A phenylalanine on a helix of the target, with an isoleucine and a cysteine close by, marked the site where a 65-residue minibinder was modelled against an RNA-directed DNA polymerase from Actinomycetota.

Target sequence: MNTDELEHALHGAEQRVLKIQTKLHRWARDDPHRRFDDVFNLVADPAFLLVGWDRVRGNKGARTAGVDGRTARSVAAEQGVEEFLDELRSQLRDRSFRPLPVRERTIPKTGGKLRRLGIPTVADRVVQASLKLVMEPIFEADFLPCSYGFRPKRRAHDAVAEVHYLASSPRKYEWIVEGDIKACFEEISHPALMGLVRVRIGDNRVLALVKAFLKAGILDEDRLRRETTTGTPQGGILSPPTQVATSTSR

Starting binder: SVKEELSDLFKLIKKLGVKSEEIFKKFVLILGQYMLRYYFGFSISKKNLRRQIKELKKEVRRYAQ

This is the structural model for those sequences.
């Protein structure tokens, strides 16, 4: 597929994705209790995967490889975008897709601190981007008005119970030390996230995929922000500390 | 950072021995929103997250007095 054919296909894919996202958002807004139980096909949809790939290749991290040594550029040059995405779709549809662990990199920052980045493979970034394209319009209906307005379902109650148990256990989490706070957050954050997702997502295939990404490892907290047009003007935790020092408004 | 503010809130909940299911429910919802923002890049406002954390922190202190 040459550059002109790719841009034409991408334009059509973007229109399809937007149309579907608008419908998902409207359904979620109009029925606060609706659970979406058949949306995995959208994560595997060729248009969603193509838009996801476009976002991944446009990110500044696109030149950084995960554990498989591949970049968006090397995938496009060596395998080709169409074949790469067809392979991903096949793996998603037959349930053989498994995210790989992130590749950890340590980068110095000002003040003698170290920043840890978790770099996923390009394939995992594309699937994660597709998953976001499906989930975000659904949850946007619930979060943009600041509210505890939707009632937790039984799944959210499970997450509340799990966090309560972890927070109350003297043996596992009384050891919070500055160096271990991140690990502690991971253990209570995963049940909290899954509980929140289960409020609106009833598709077990999507839930399994979200859980698999959590198990693959921690990304630096700004990894996903770099792949989206983020609401964080400072460029966040991945940016040099000077942005943090000046970023009260930007 | 939002992460530090959430960490401080969690420590406060544990330090004060809070046992309110309502407070834990609110904490879980804020923590889940934080995770959606960071792991999936959702356009959830940092200002809104910080406001929710600040309000819950006040509620935790009132509960423990």
């Amino acid at each position: 597929m040459n550059t002109d054919e790719l841009e034409h296909a991408l334009h059509g894919a973007e229109q399809r994705v937007l149309k579907i996202q608008t419908k998902l958002h409207r359904w979620a807004r109009d029925d606060p209790h609706r659970r979406f139980d058949d949306v995995f096909n959208l994560v595997a949809d060729p248009a969603f995967l193509l838009v996801g790939w476009d976002r991944v290749r446009g990110n500044k991290g696109a030149r950084t490889a995960g554990v498989d040594g591949r970049t968006a550029r090397s995938v496009a040059a060596e395998q080709g975008v169409e074949e790469f995405l067809d392979e991903l779709r096949s793996q998603l549809r037959d349930r053989s897709f498994r995210p790989l662990p992130v590749r950890e990199r340590t980068i110095p920052k000002t003040g003698g601190k170290l920043r840890r980045l978790g770099i996923p493979t390009v394939a995992d970034r594309v699937v994660q981007a597709s998953l976001k394209l499906v989930m975000e319009p659904i949850f946007e209906a619930d979060f943009l008005p600041c509210s505890y307005g939707f009632r937790p379902k039984r799944r959210a109650h499970d997450a509340v119970a799990e966090v309560h148990y972890l927070a109350s256990s003297p043996r596992k989490y009384e050891w919070i030390v500055e160096g271990d706070i991140k690990a502690c957050f991971e253990e209570i954050s995963h049940p909290a996230l899954m509980g929140l997702v289960r409020v609106r997502i009833g598709d077990n295939r999507v839930l399994a995929l979200v859980k698999a990404f959590l198990k693959a490892g921690i990304l630096d907290e700004d990894r996903l922000r770099r792949e989206t047009t983020t609401g964080t003007p400072q460029g966040g935790i991945l940016s040099p500390p000077t942005q943090v020092a000046t970023s009260t408004s930007r | 950072s939002v992460k530090e503010e959430l960490s401080d809130l969690f420590k406060l909940i544990k330090k004060l021995g809070v046992k309110s299911e309502e407070i834990f429910k609110k904490f879980v919802l804020i923590l889940g929103q934080y995770m959606l923002r960071y792991y999936f890049g959702f356009s959830i406002s940092k200002k809104n997250l910080r406001r929710q954390i600040k309000e819950l922190k006040k509620e935790v202190r009132r509960y423990a007095q």

Every structure, gain, loss and tie described here was computed rather than measured.

That phenylalanine was target F185. The binder's first helix lay beside it, the second ran on toward target F143, L193 and V210, and the following loop met the target helix carrying E136. Throughout, residues numbered above 65 belong to the target and the rest to the binder. Each candidate was made from, and compared with, the best design so far, called the parent.

L31->F, in the second helix, left predicted binding about the same. The leucine had nestled among target F185, I188, S189 and A192, whereas the phenylalanine met I176, V177 and C184 in a different binding pose. The tie therefore did not show that a ring fitted the original spot. The starting design remained the parent.

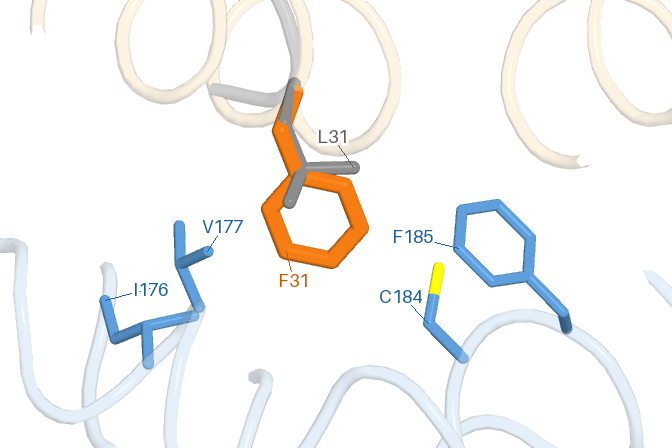
L31->F near target I176, V177, C184 and F185, with the old binder laid onto the new pose (old side chain gray, new one orange, target residues blue). Only one of the repeated predictions is pictured each time, with dashes for its possible hydrogen bonds; a bond that most other predictions lack is treated as absent in the text.

With L31->M, predicted binding was also essentially unchanged. Methionine kept the leucine's neighbours, target F185, I188, S189 and A192. A flexible, nonpolar side chain of similar size could apparently do the same job without adding anything, and leucine was retained.

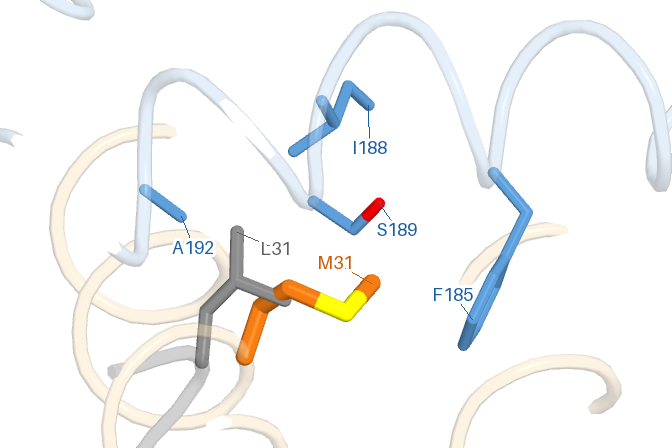
L31->M among target F185, I188, S189 and A192.

F40->E, at the end of the second helix, was expected to give a far weaker binder. The ring had rested against target Q128, L131 and V210, and the glutamate candidate could not be placed on the target with any certainty. Burying a carboxylate among mostly nonpolar groups means stripping away its water with little compensation, which probably compounded the loss of the ring.

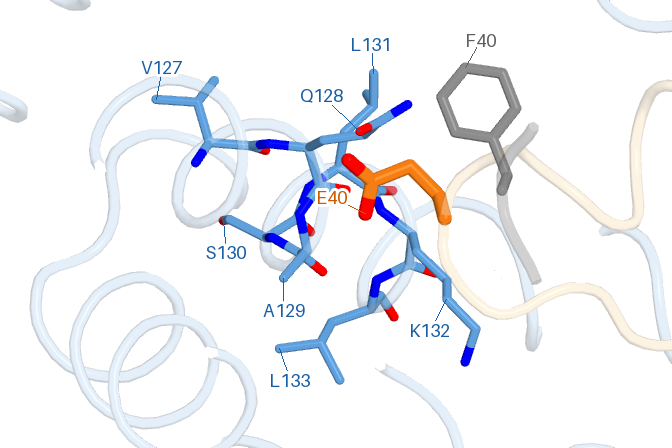
F40->E near target Q128, L131 and K132, with the candidate laid onto the parent's pose.

L29->Y, midway along the second helix, improved predicted binding. Leucine had only grazed target F150 and L196, while the longer tyrosine settled against L196. The binder also shifted, bringing its F10 and F27 onto target F185, so the benefit may have come partly from better seating elsewhere. This candidate became the parent.

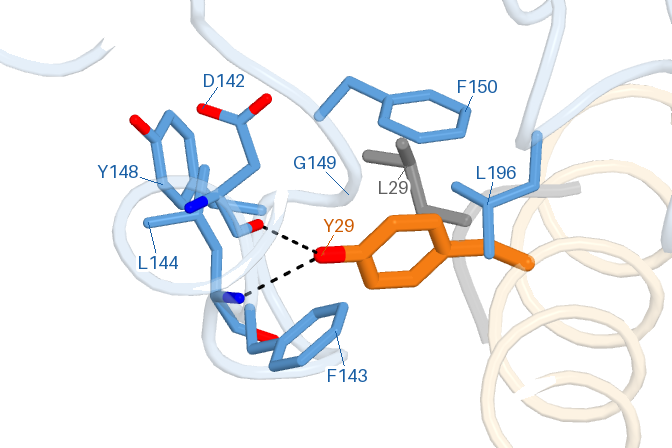
L29->Y with target F143, F150 and L196.

F10->R, in the first helix, made little difference to predicted binding. Phenylalanine had touched target I181, C184, F185 and I188. Arginine kept I188 and hydrogen-bonded to the backbone of I176, V177 and G179. As the pose moved, binder K3 reached F185, but binder F27 left F185 and I188. The new contacts seemed to offset the lost ones, and the substitution was not carried forward.

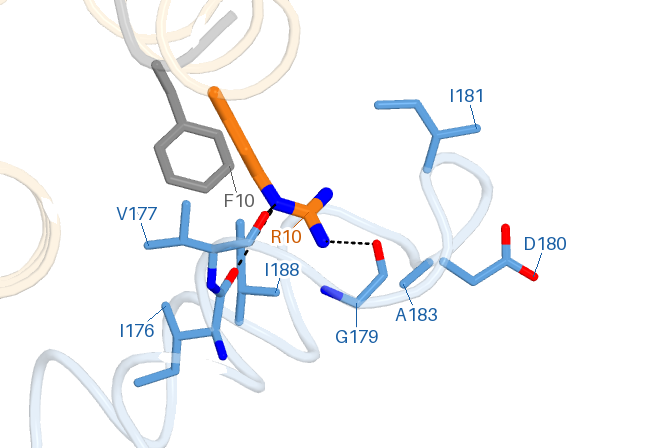
F10->R beside target I176, V177, G179 and I188.

The candidate with S7->F, also in the first helix, was expected to be a stronger binder. The small serine had scarcely reached target F185, whereas phenylalanine lay against I181, K182 and F185, plausibly covering nonpolar surface that had gone unused. In the adjusted pose, binder Q33 gained target L196 and binder L36 lost L193. F7 joined Y29 in the parent.

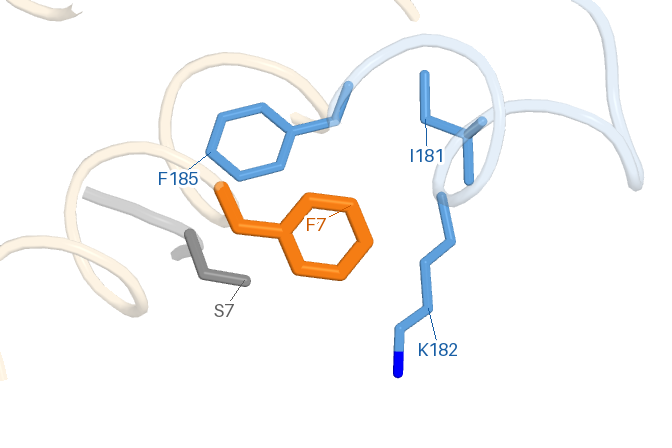
S7->F with target I181, K182 and F185.

F24->K + S43->G sharply reduced predicted binding. In the parent, F24 on the second helix had leaned on target Y173, and S43 in the loop had hydrogen-bonded to target E136 through both backbone and side chain. No reliable pose emerged for the candidate. Trading a ring for a charge, removing a hydroxyl or loosening the loop could each have hurt, and the pair did not separate these possibilities.

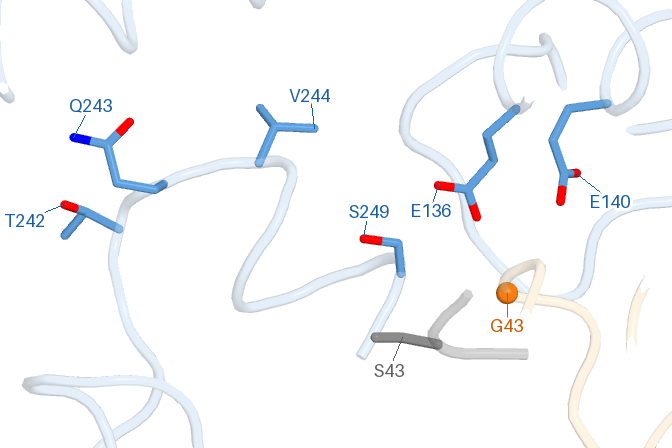
S43->G in the vicinity of target E136 and E140.

F42->R, in the same loop, yielded what was expected to be a weaker binder. The ring had lain along target K132, M135, E136 and F139. Residue 42 now made only a backbone hydrogen bond to E140, and in the shifted pose binder S43 lost its backbone bond to E136. Despite its acidic residues, this stretch of target appeared to prefer a ring against its methionine and phenylalanine to a positive charge.

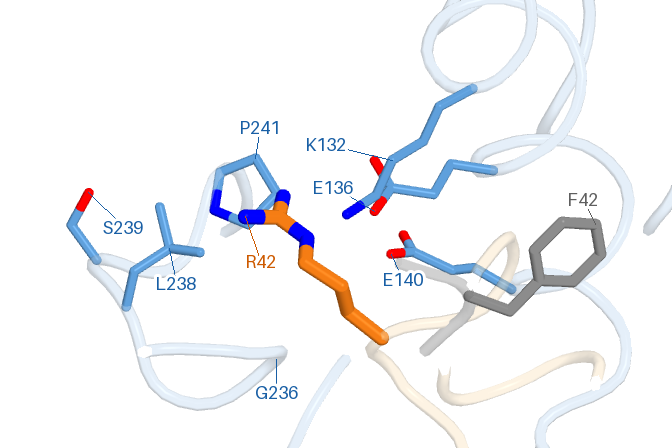
F42->R near target K132, E136 and E140.

For F24->L + M35->T, both in the second helix, predicted binding fell steeply. Position 24 exchanged target Y173 for H164 as the binder moved, and threonine kept the methionine's contact with L193 but not with S189. Both side chains were smaller, and beta-branched threonine is less comfortable in a helix. Either substitution could have been responsible, and neither was kept.

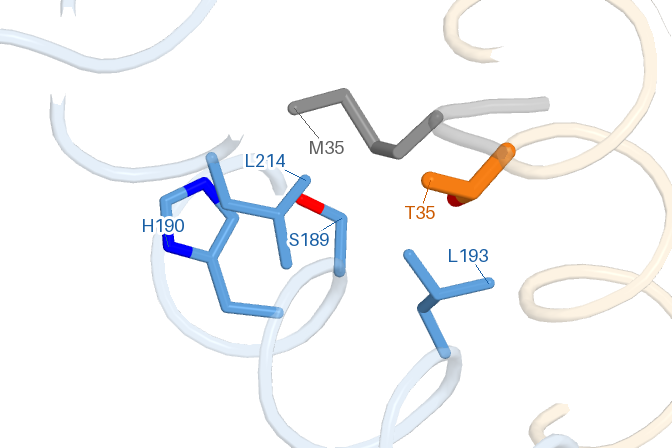
M35->T with target S189, H190, L193 and L214.

K14->W, toward the end of the first helix, had no appreciable effect on predicted binding. Lysine had touched target I176 and I181 and formed a salt bridge with E178. Tryptophan gave up the bridge, kept both isoleucines and reached A167, R171 and K172 in a shifted pose. The wider footprint may merely have paid for the lost charge pair, and the parent stood.

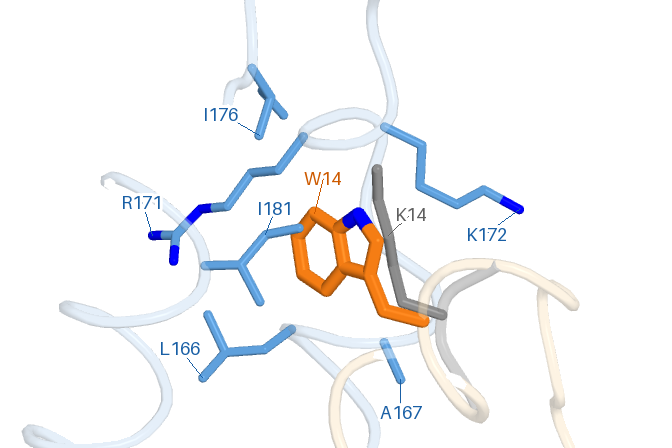
K14->W among target A167, R171, K172, I176 and I181, with the old binder laid onto the new pose.

The loop substitution S43->F greatly reduced predicted binding. Serine's hydrogen bonds to target E136 gave way to nonpolar contacts with M135, F139 and V197. The binder shifted too, pulling its L6 and F10 off target F185 and its F7 off K182. This suggested that the small polar residue helped position the whole binder, a role that a greasy ring did not fill.

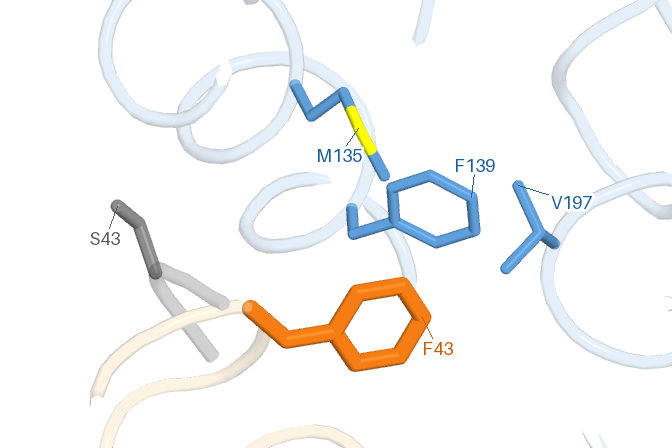
S43->F with target M135, F139 and V197, the old binder being overlaid on the new pose.

After E21->K, near the start of the second helix, predicted binding stayed about level. Glutamate had brushed target H164, and lysine made fuller contact with it. Indifference to a charge reversal implied that this position contributed little, and glutamate stayed.

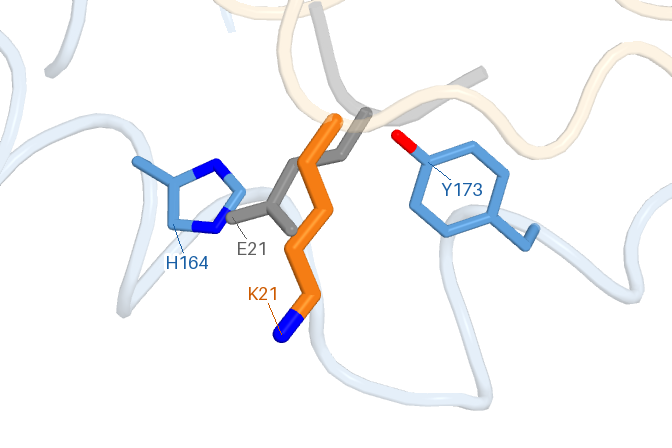
E21->K beside target H164 and Y173.

K14->V + Y38->M was expected to make a stronger binder. On the first helix, valine kept target I181 but lost I176 and the E178 salt bridge. On the second, tyrosine had only skimmed target I218, whereas methionine lay against R223 and its backbone hydrogen-bonded to that of D220. The accompanying shift restored binder L36 to target L193, although it also put binder R37 near the like-charged R223. A slimmer residue at 38 may have let the backbones approach, but neither substitution was tested alone, so neither could take the credit. Both entered the parent.

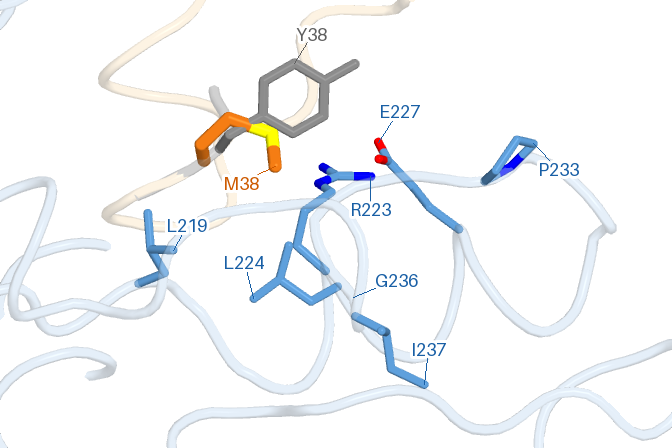
Y38->M near target L219, R223, L224 and E227.

K11->L, in the first helix, reduced predicted binding. Lysine and leucine both touched target I181, and binder F7 and F10 even picked up contacts with target E178 and L166, respectively. The contacts did not explain the decline. Lysine was kept.

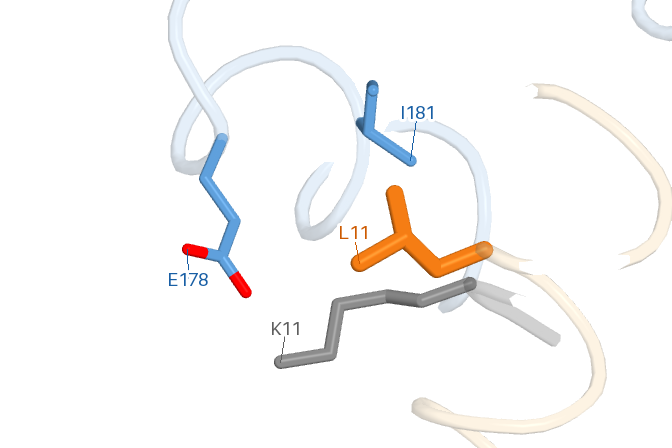
K11->L with target E178 and I181.

With L6->Y, on the same helix, the candidate was expected to be a much weaker binder. Tyrosine still met target F185, as leucine had, but the pose moved. Binder F10 lost target I188, F27 lost F185 and Y29 lost F143, while new contacts formed with target L166 and V163. The bulkier side chain may have levered both helices out of their preferred seating, and it was not adopted.

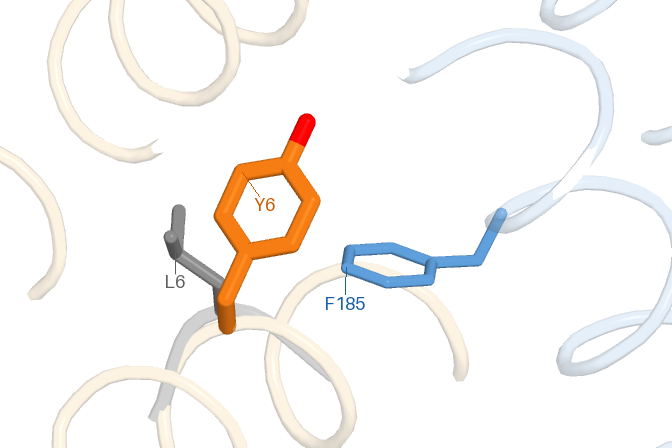
L6->Y beside target F185.

The best design overall carried S7->F + K14->V + L29->Y + Y38->M. Its predicted binding was far better than the starting design's, and its interface was modelled with confidence.

Final binder: SVKEELFDLFKLIVKLGVKSEEIFKKFVYILGQYMLRMYFGFSISKKNLRRQIKELKKEVRRYAQ

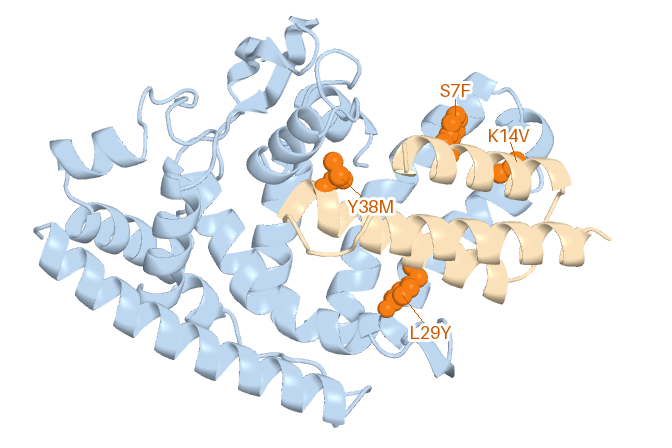
The whole final complex, with the target pale blue, the binder pale orange and the side chains that differ from the start as orange spheres.

Taken together, the predictions favored a nonpolar cluster around target I181, F185 and I188, with phenylalanine at binder position 7, leucine at 6 and leucine or methionine at 31. They favored tyrosine at 29, beside target F143 and L196, and phenylalanines at 40 and 42, against target L131, M135, F139 and V210. Next to those rings they preferred a small hydrogen-bonding residue, serine 43, facing target E136. Valine 14 and methionine 38 were supported only as a pair, while positions 10 and 21 tolerated the positive charges tried there.

The predictions argued against glutamate at 40, arginine at 42, bulky rings at 6 or 43, and leucine in place of lysine 11. They also favored leaving F24 and M35 alone, though that evidence came only from paired substitutions. Extra bulk improved predicted binding at 7 and 29, where the original side chain fell just short of nonpolar target surface, and brought no gain at positions that were already well engaged.